# Changing a nanobody against shikimate kinase

Target, shikimate kinase from Bacteroidota: MRIFLLGYMGTGKTYWGKLWAARHGMDFFDLDHEIERNAGMTIREMFEKHGESFFREKEKEALYQFKNKNDFILSTGGGTPCFFDNMQWMNDNGITIYLNTSVQVLAERLTKEKDHRPLIKNLTNEELIPFIENNINKRNKFYIQSGVILNTETIAEDTFEQIMRKYV

Starting nanobody, numbered sequentially like the target: EVQLVESGGGLVQAGGSLRLSCAASGSDLGENLNRWYRQAPGKQRELVASITPNGGTNYVDSVKGRFTISRDNAENTLYLQMNSLKPEDTAVYYCWDLPSTEYGIGYWGQGTQVTVSS

Modelled complex:
């Protein structure tokens, strides 16, 4: 079984992904970590030295390597679905789960974590919500192509088991 | 691949005005967070003004009421209108663009010199 978690930063992809993987004896992977490991450099270095196009090619390559794996949950980057045929590829090769969190809840959560997140570390409070809102709005047309859409406030103890029974 | 080119700097007397421009390629400024920064000799680069994707603007206190940030999406150009210039405004002014990625990678222009004589 192959599970791909989609959503903007702060939606809980790592938290839920690790919890569900541990409970069901599945491997958990973080795509950003796999990209960095494969390239031998950080994502920041990729952008600074080679640009976004280079990073997106490395992202695609790392994503498509998962066709050779089974029984995993993969946390994808917030932009992963938006490039190449990545969204269609994930839908063809497993179950896509969009973790949907409202912009207001995301902004509150990210404000508390501001000093720990490079993207928002230097954003003012007046900049934060409009920036998050615009980013999600641009990506939403890809996220809604997911096989499963979960509102993160309604995730229950058995939500993942219900998905596995209903959609697999 | 993102390129930002500032222009419109120069020498101006105190009380005068200048309009800075930043032409962008490889990025659609209207969808991004944009800022003007400045760096005076021997000082750290400081924020001057910002404009959000929805058009909200912010200014450092020292320029409020004198400077106006704006963006022309059709020309893909960021502007800084600087009025009532003071010698303290003398600096290299930099355009900055933050595209919508979670990795926090912004792009800088080369800078344009503004010199305000007393």
């Amino acid at each position: 079984m192959r599970i791909f978690l989609l959503g903007y930063m702060g939606t809980g992809k790592t938290y839920w992904g690790k919890l569900w993987a541990a409970r069901h004896g599945m491997d958990f992977f973080d795509l950003d970590h796999e990209i960095e490991r494969n390239a031998g450099m950080t994502i920041r270095e990729m952008f600074e030295k080679h640009g976004e196009s280079f990073f997106r090619e490395k992202e695609k390559e790392a994503l498509y390597q998962f066709k050779n794996k089974n029984d995993f949950i993969l946390s994808t980057g917030g932009g992963t679905p938006c490039f190449f045929d990545n969204m269609q590829w994930m839908n063809d090769n497993g179950i896509t789960i969009y973790l949907n969190t409202s912009v207001q809840v995301l902004a509150e959560r990210l404000t508390k974590e501001k000093d720990h997140r490079p993207l928002i570390k230097n954003l003012t409070n007046e900049e934060l919500i409009p920036f998050i809102e615009n980013n999600i709005n641009k990506r939403n047309k890809f996220y809604i192509q997911s096989g499963v859409i979960l509102n993160t406030e309604t995730i229950a103890e058995d939500t993942f088991e219900q998905i596995m029974r209903k959609y697999v | 691949e993102v390129q930002l080119v500032e222009s419109g700097g120069g020498l101006v007397q105190a009380g005068g005005s200048l309009r800075l421009s930043c032409a962008a390629s490889g990025s659609d400024l209207g969808e991004n967070l944009n800022r003007w920064y400045r760096q005076a000799p021997g000082k750290q680069r400081e924020l001057v003004a910002s404009i959000t994707p929805n058009g909200g603007t912010n200014y450092v206190d020292s320029v409020k009421g004198r400077f106006t940030i704006s963006r022309d999406n059709a020309e893909n150009t960021l502007y800084l209108q600087m009025n009532s210039l003071k010698p303290e405004d003398t600096a290299v002014y930099y355009c900055w663009d933050l595209p919508s990625t979670e990795y926090g990678i912004g792009y800088w222009g080369q800078g344009t010199q503004v010199t305000v004589s007393s």

All structures and outcomes here come from computation, so they are plausible predictions that no experiment has checked.

## Design 1: E102D

The binder's E102, in CDR3, touches target M9 and G78, hydrogen-bonds to the G78 backbone and forms a salt bridge with R139. Would E102D be a predicted step backward?

Result: No, a step forward, and it becomes the incumbent, the best design so far. D102 keeps the salt bridge and bonds to the target's G79 backbone instead. The shorter acid probably fits more comfortably beside this glycine-rich loop.

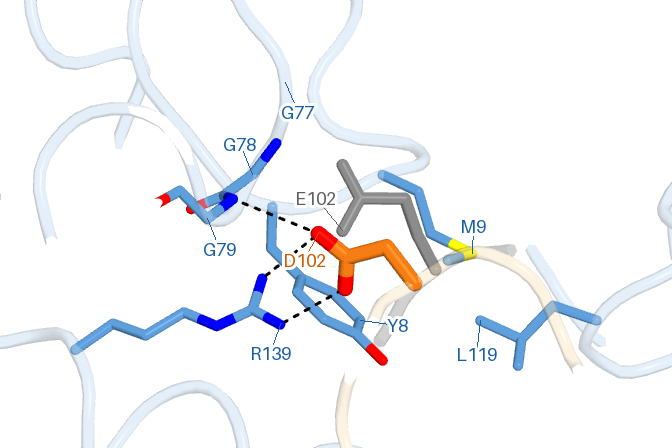
E102D near target G78, G79 and R139, with the old side chain gray, the new one orange and target residues blue. The close-ups each come from a single predicted structure, whose polar contacts are dashed; some don't hold up in repeat predictions, and the text doesn't count them.

## Design 2: T52H

In CDR2, the binder's T52 rests against target E127 and P130. Is the T52H version expected to bind better than the incumbent?

Result: No, it is a far poorer predicted binder. H52 touches only E127, and binder N54 also loses P130. The ring may be too bulky to lie close to this helix.

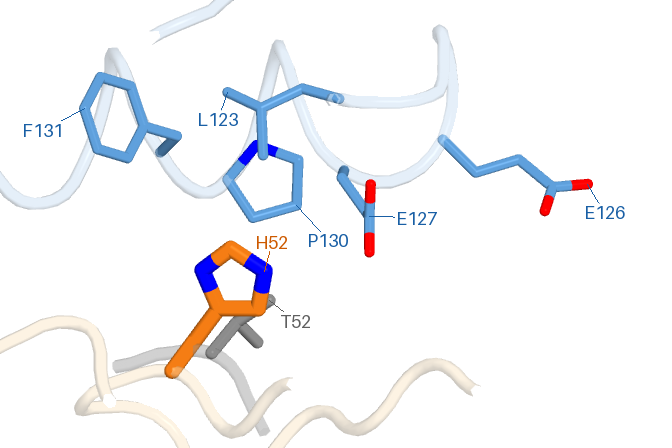
T52H beside target E127 and P130.

## Design 3: R35F

The binder's R35, in CDR1, forms a salt bridge with target E127 and hydrogen-bonds to the N122 backbone. Is R35F modelled as tighter or looser than the incumbent?

Result: Much looser. The complex cannot be placed reliably, so its contacts are unknown. Phenylalanine can supply neither the charge nor the hydrogen bond, which likely explains the loss.

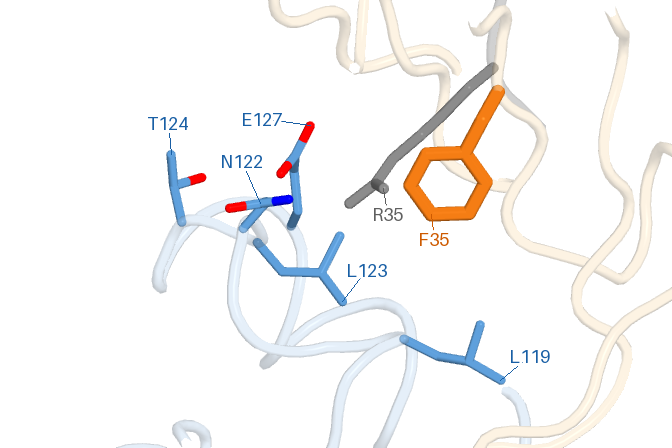
R35F with target N122 and E127.

## Design 4: Y103L

The binder's Y103, in CDR3, hydrogen-bonds to target D32 and nestles among I43, F47 and F55. What happens to predicted affinity with Y103L?

Result: It falls steeply, and no dependable binding arrangement emerges. This pocket seems to need an aromatic ring for its greasy walls and a hydroxyl for D32, and leucine has neither.

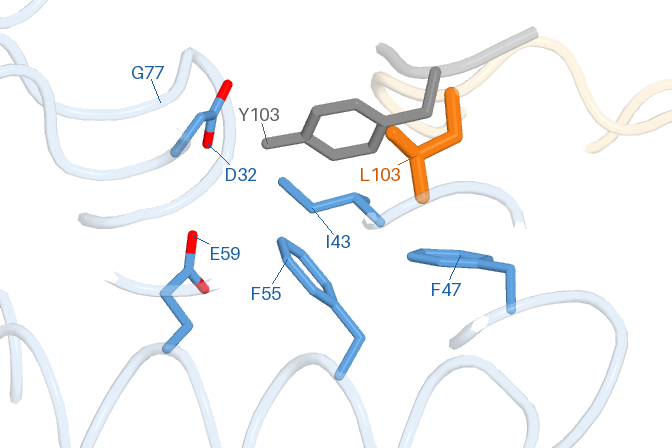
Y103L among target D32, I43, F47 and F55.

## Design 5: E31D and P99M

The binder's E31, in CDR1, hydrogen-bonds through its backbone to target N134, while its P99, in CDR3, makes no lasting contact. Do E31D and P99M together improve predicted binding?

Result: Yes, they do, and both join E102D in the new incumbent. D31 keeps the backbone bond and adds a salt bridge with target K138, while M99 reaches target F47 and E52. Either the charge pair or the added packing could be responsible, since neither change is tried alone.

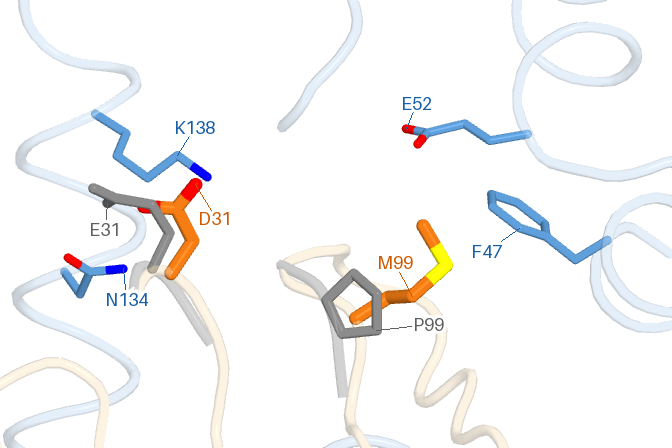
E31D and P99M with target F47, E52, N134 and K138.

## Design 6: G55D

The binder's G55, in CDR2, has no persistent partner on the target. Would G55D set predicted binding back?

Result: No, it is more like standing still, and the incumbent stays. D55 finds no partner either, so it probably faces solvent.

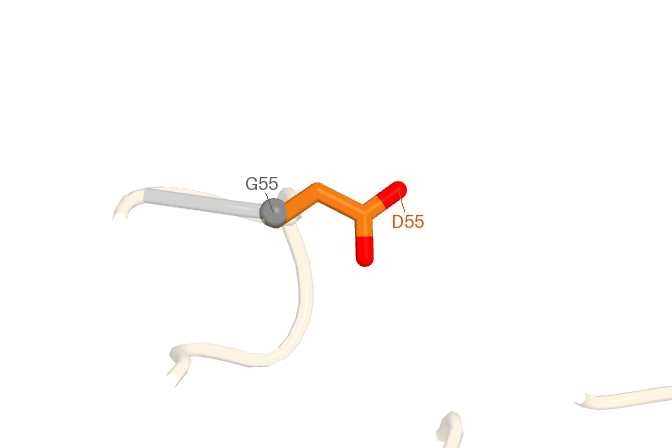
G55D, with no target residue near enough to draw.

## Design 7: L98V

The binder's L98, in CDR3, lies against target L119 and F131. Does the model prefer the L98V version to the incumbent?

Result: No, it is predicted to bind far more poorly. V98 loses F131 and only grazes L119, and binder T101 slips off target F47. Valine appears too short to fill this hydrophobic patch.

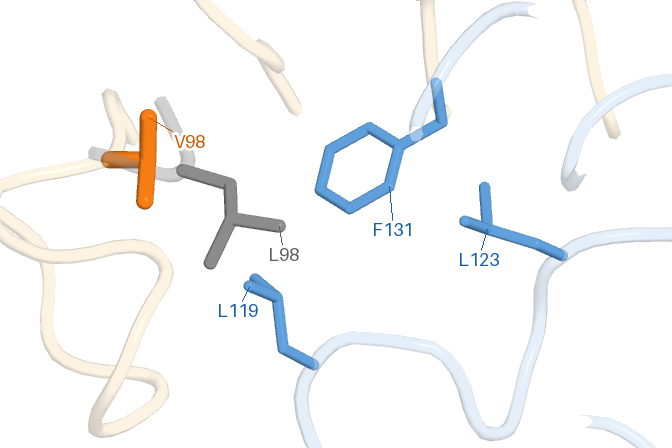
L98V near target L119 and F131.

## Design 8: S100E

The binder's S100, in CDR3, hydrogen-bonds to target N135. Should S100E give a tighter or looser predicted complex?

Result: A much looser one. E100 forms salt bridges with target R56 and R139, but gives up N135 and approaches the like-charged E52. Binder M99 and T101 both lose target F47. Repulsion and disturbed packing plausibly outweigh the new charge pairs.

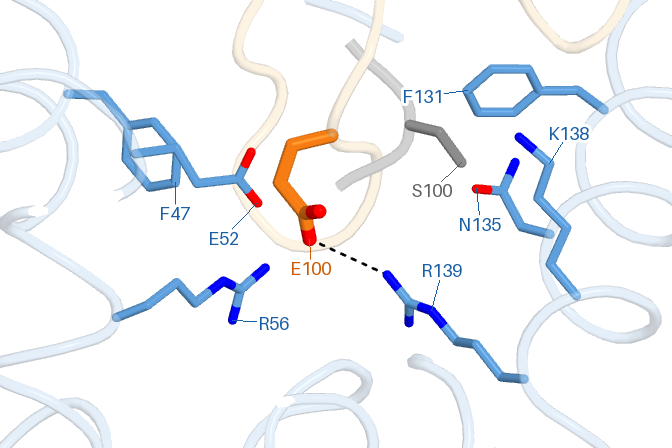
S100E amid target E52, R56, N135 and R139.

## Design 9: D102E and G104L

In CDR3, the binder's D102 now bonds to the target's G78 backbone and pairs with R139, while its G104 makes a backbone hydrogen bond to target R44. How does computed affinity respond to D102E with G104L?

Result: It drops sharply. E102 pairs with target R56 and R139 but sits near the negative E59, and L104 touches target M9 and L119. Binder R35 loses its bond to target N122. Repulsion or a shifted fit may be at work, but this design alone cannot separate the changes.

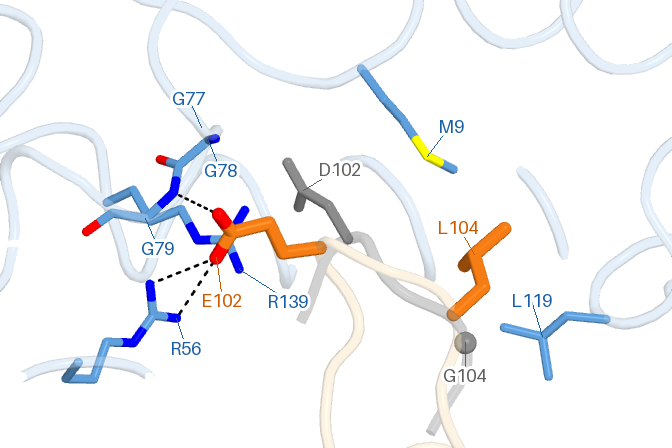
D102E and G104L with target M9, R56, L119 and R139.

## Design 10: Y107R

The binder's Y107, in CDR3, only brushes target F47. Does Y107R make a better predicted binder?

Result: No, a much worse one. R107 has no stable target contact, and binder S100 loses its bond to target N135. So faint an original contact hardly explains the loss; tyrosine may support the loop's shape.

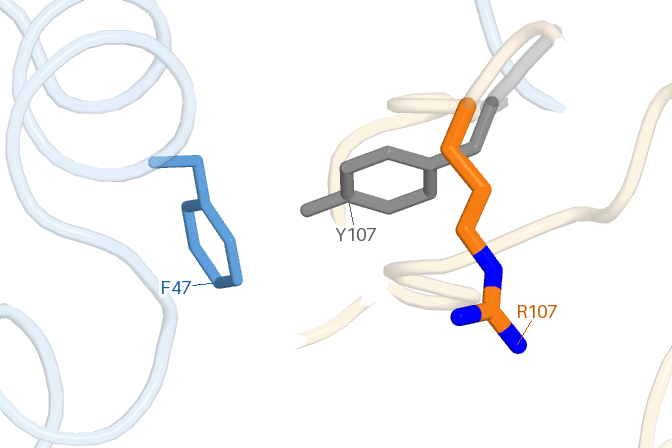
Y107R near target F47.

## Design 11: D102Q

The binder's D102 still engages the target's G78 backbone and R139. Would D102Q be a step backward in the model?

Result: Yes, predicted binding worsens. Q102 touches target M9 but loses both the hydrogen bond and the salt bridge. Taken with the glutamate variants, this suggests that the site favors a side chain both short and negative.

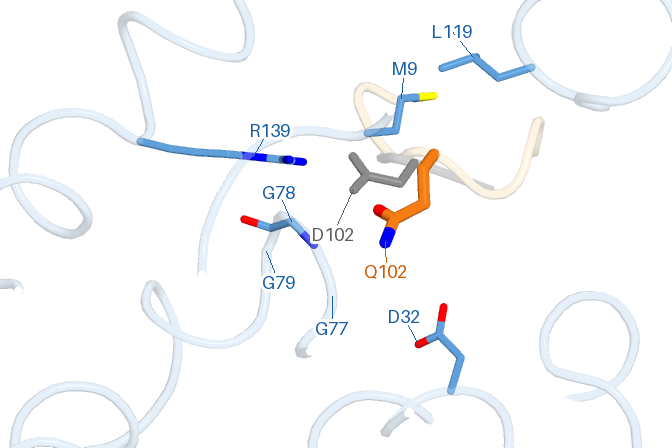
D102Q beside target M9, G78 and R139.

## Design 12: G104L

The binder's G104 offers only its backbone bond to target R44. Is G104L alone expected to outdo the incumbent?

Result: Yes, it is the better predicted binder and becomes the incumbent. L104 gives up that bond but settles against target M9, R117 and I120, while binder D102 gains target Y8 and a bond to the M9 backbone. Leucine likely fills a largely nonpolar space that glycine leaves empty. Design 9 differs only in having E102, so the longer acid accounts for its poor showing, at least alongside L104.

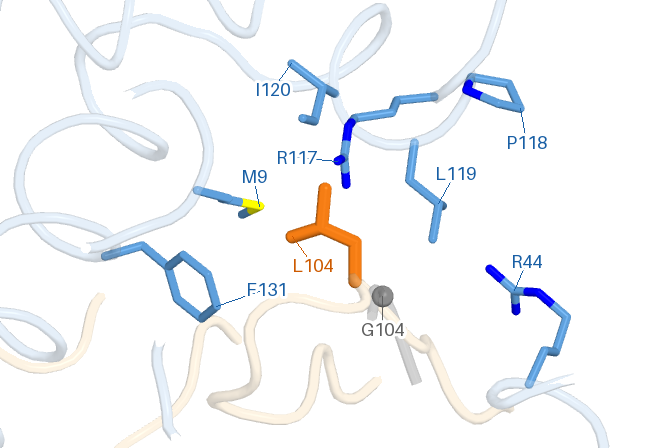
G104L among target M9, R117 and I120.

## Design 13: R35N

The binder's R35 still holds target E127 and the N122 backbone. Is R35N predicted to tighten or loosen binding?

Result: It loosens predicted binding greatly, leaving the binder's placement uncertain. Polar asparagine does not rescue this position any more than phenylalanine does, so arginine's reach and positive charge are probably what matter.

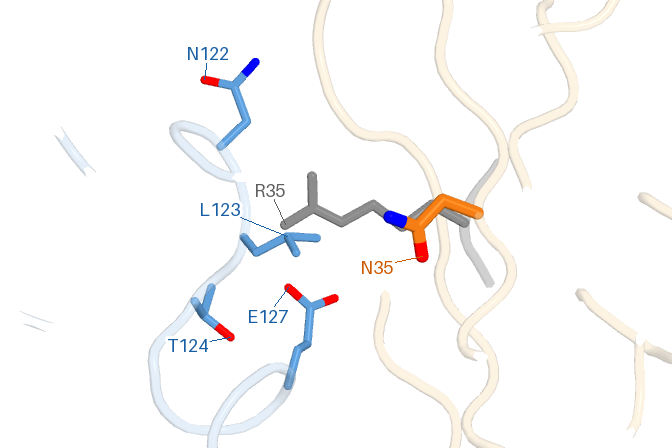
R35N with target N122 and E127.

## Design 14: N58I

The binder's N58, in CDR2, just skims target E126 and E127. What does N58I do to modelled affinity?

Result: It holds about steady, and the change is not kept. I58 lies more closely against both glutamates, but a nonpolar side chain probably gains little from charged neighbors.

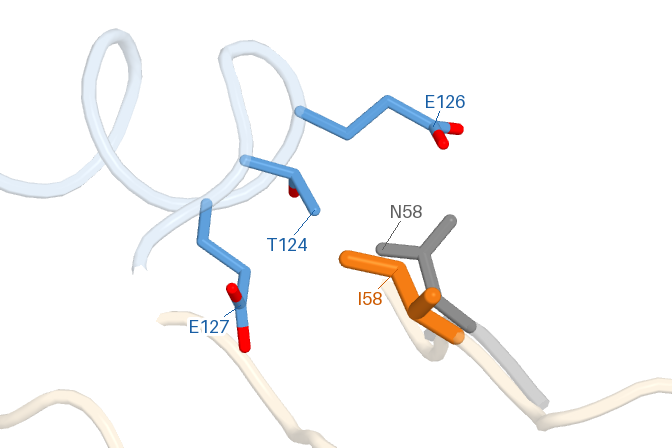
N58I beside target E126 and E127.

## Design 15: G106L

The binder's G106, in CDR3, makes only glancing contact with target L119. Does G106L improve the binder's predicted affinity?

Result: No, it is much the same, and the incumbent stays. L106 does lean on L119, but the contact may be too peripheral to matter.

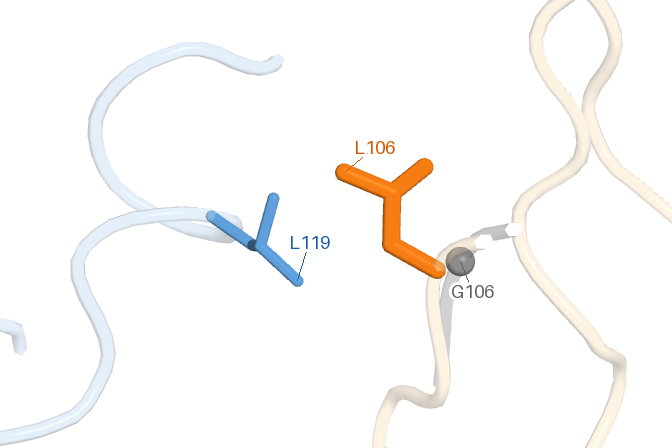
G106L next to target L119.

## The overall best

Design 12 carries E31D, P99M, E102D and G104L. It is predicted to bind far better than the starting nanobody, with a confidently modelled interface.

Final sequence: EVQLVESGGGLVQAGGSLRLSCAASGSDLGDNLNRWYRQAPGKQRELVASITPNGGTNYVDSVKGRFTISRDNAENTLYLQMNSLKPEDTAVYYCWDLMSTDYLIGYWGQGTQVTVSS

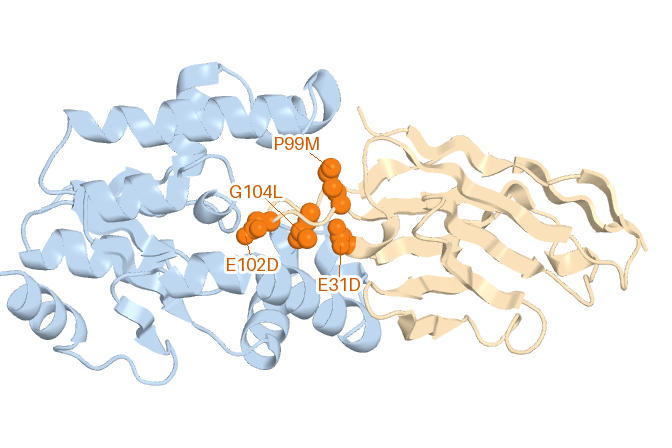
The final complex, with the target pale blue, the binder pale orange and side chains that differ from the start as orange spheres.

## What this target wants

The predictions favor an interface carried largely by CDR3. Binder position 103 wants tyrosine for the pocket of target D32, I43, F47 and F55. Leucines suit 98, against target F131, and 104, against target M9, R117 and I120. Position 102 prefers aspartate facing target R139, and 100 prefers serine to glutamate beside target N135.

Outside CDR3, the predictions favor arginine at binder 35 for target E127 and N122, and compact threonine at 52 against target P130. Binder D31 and M99, facing target K138 and F47 respectively, are supported only as a pair.

The same predictions argue against shortening binder L98, enlarging T52, replacing R35, Y103 or Y107, and extending long acids toward target E52 or E59. The changes tried at binder 55, 58 and 106 make little difference: an added contact does not necessarily raise predicted affinity.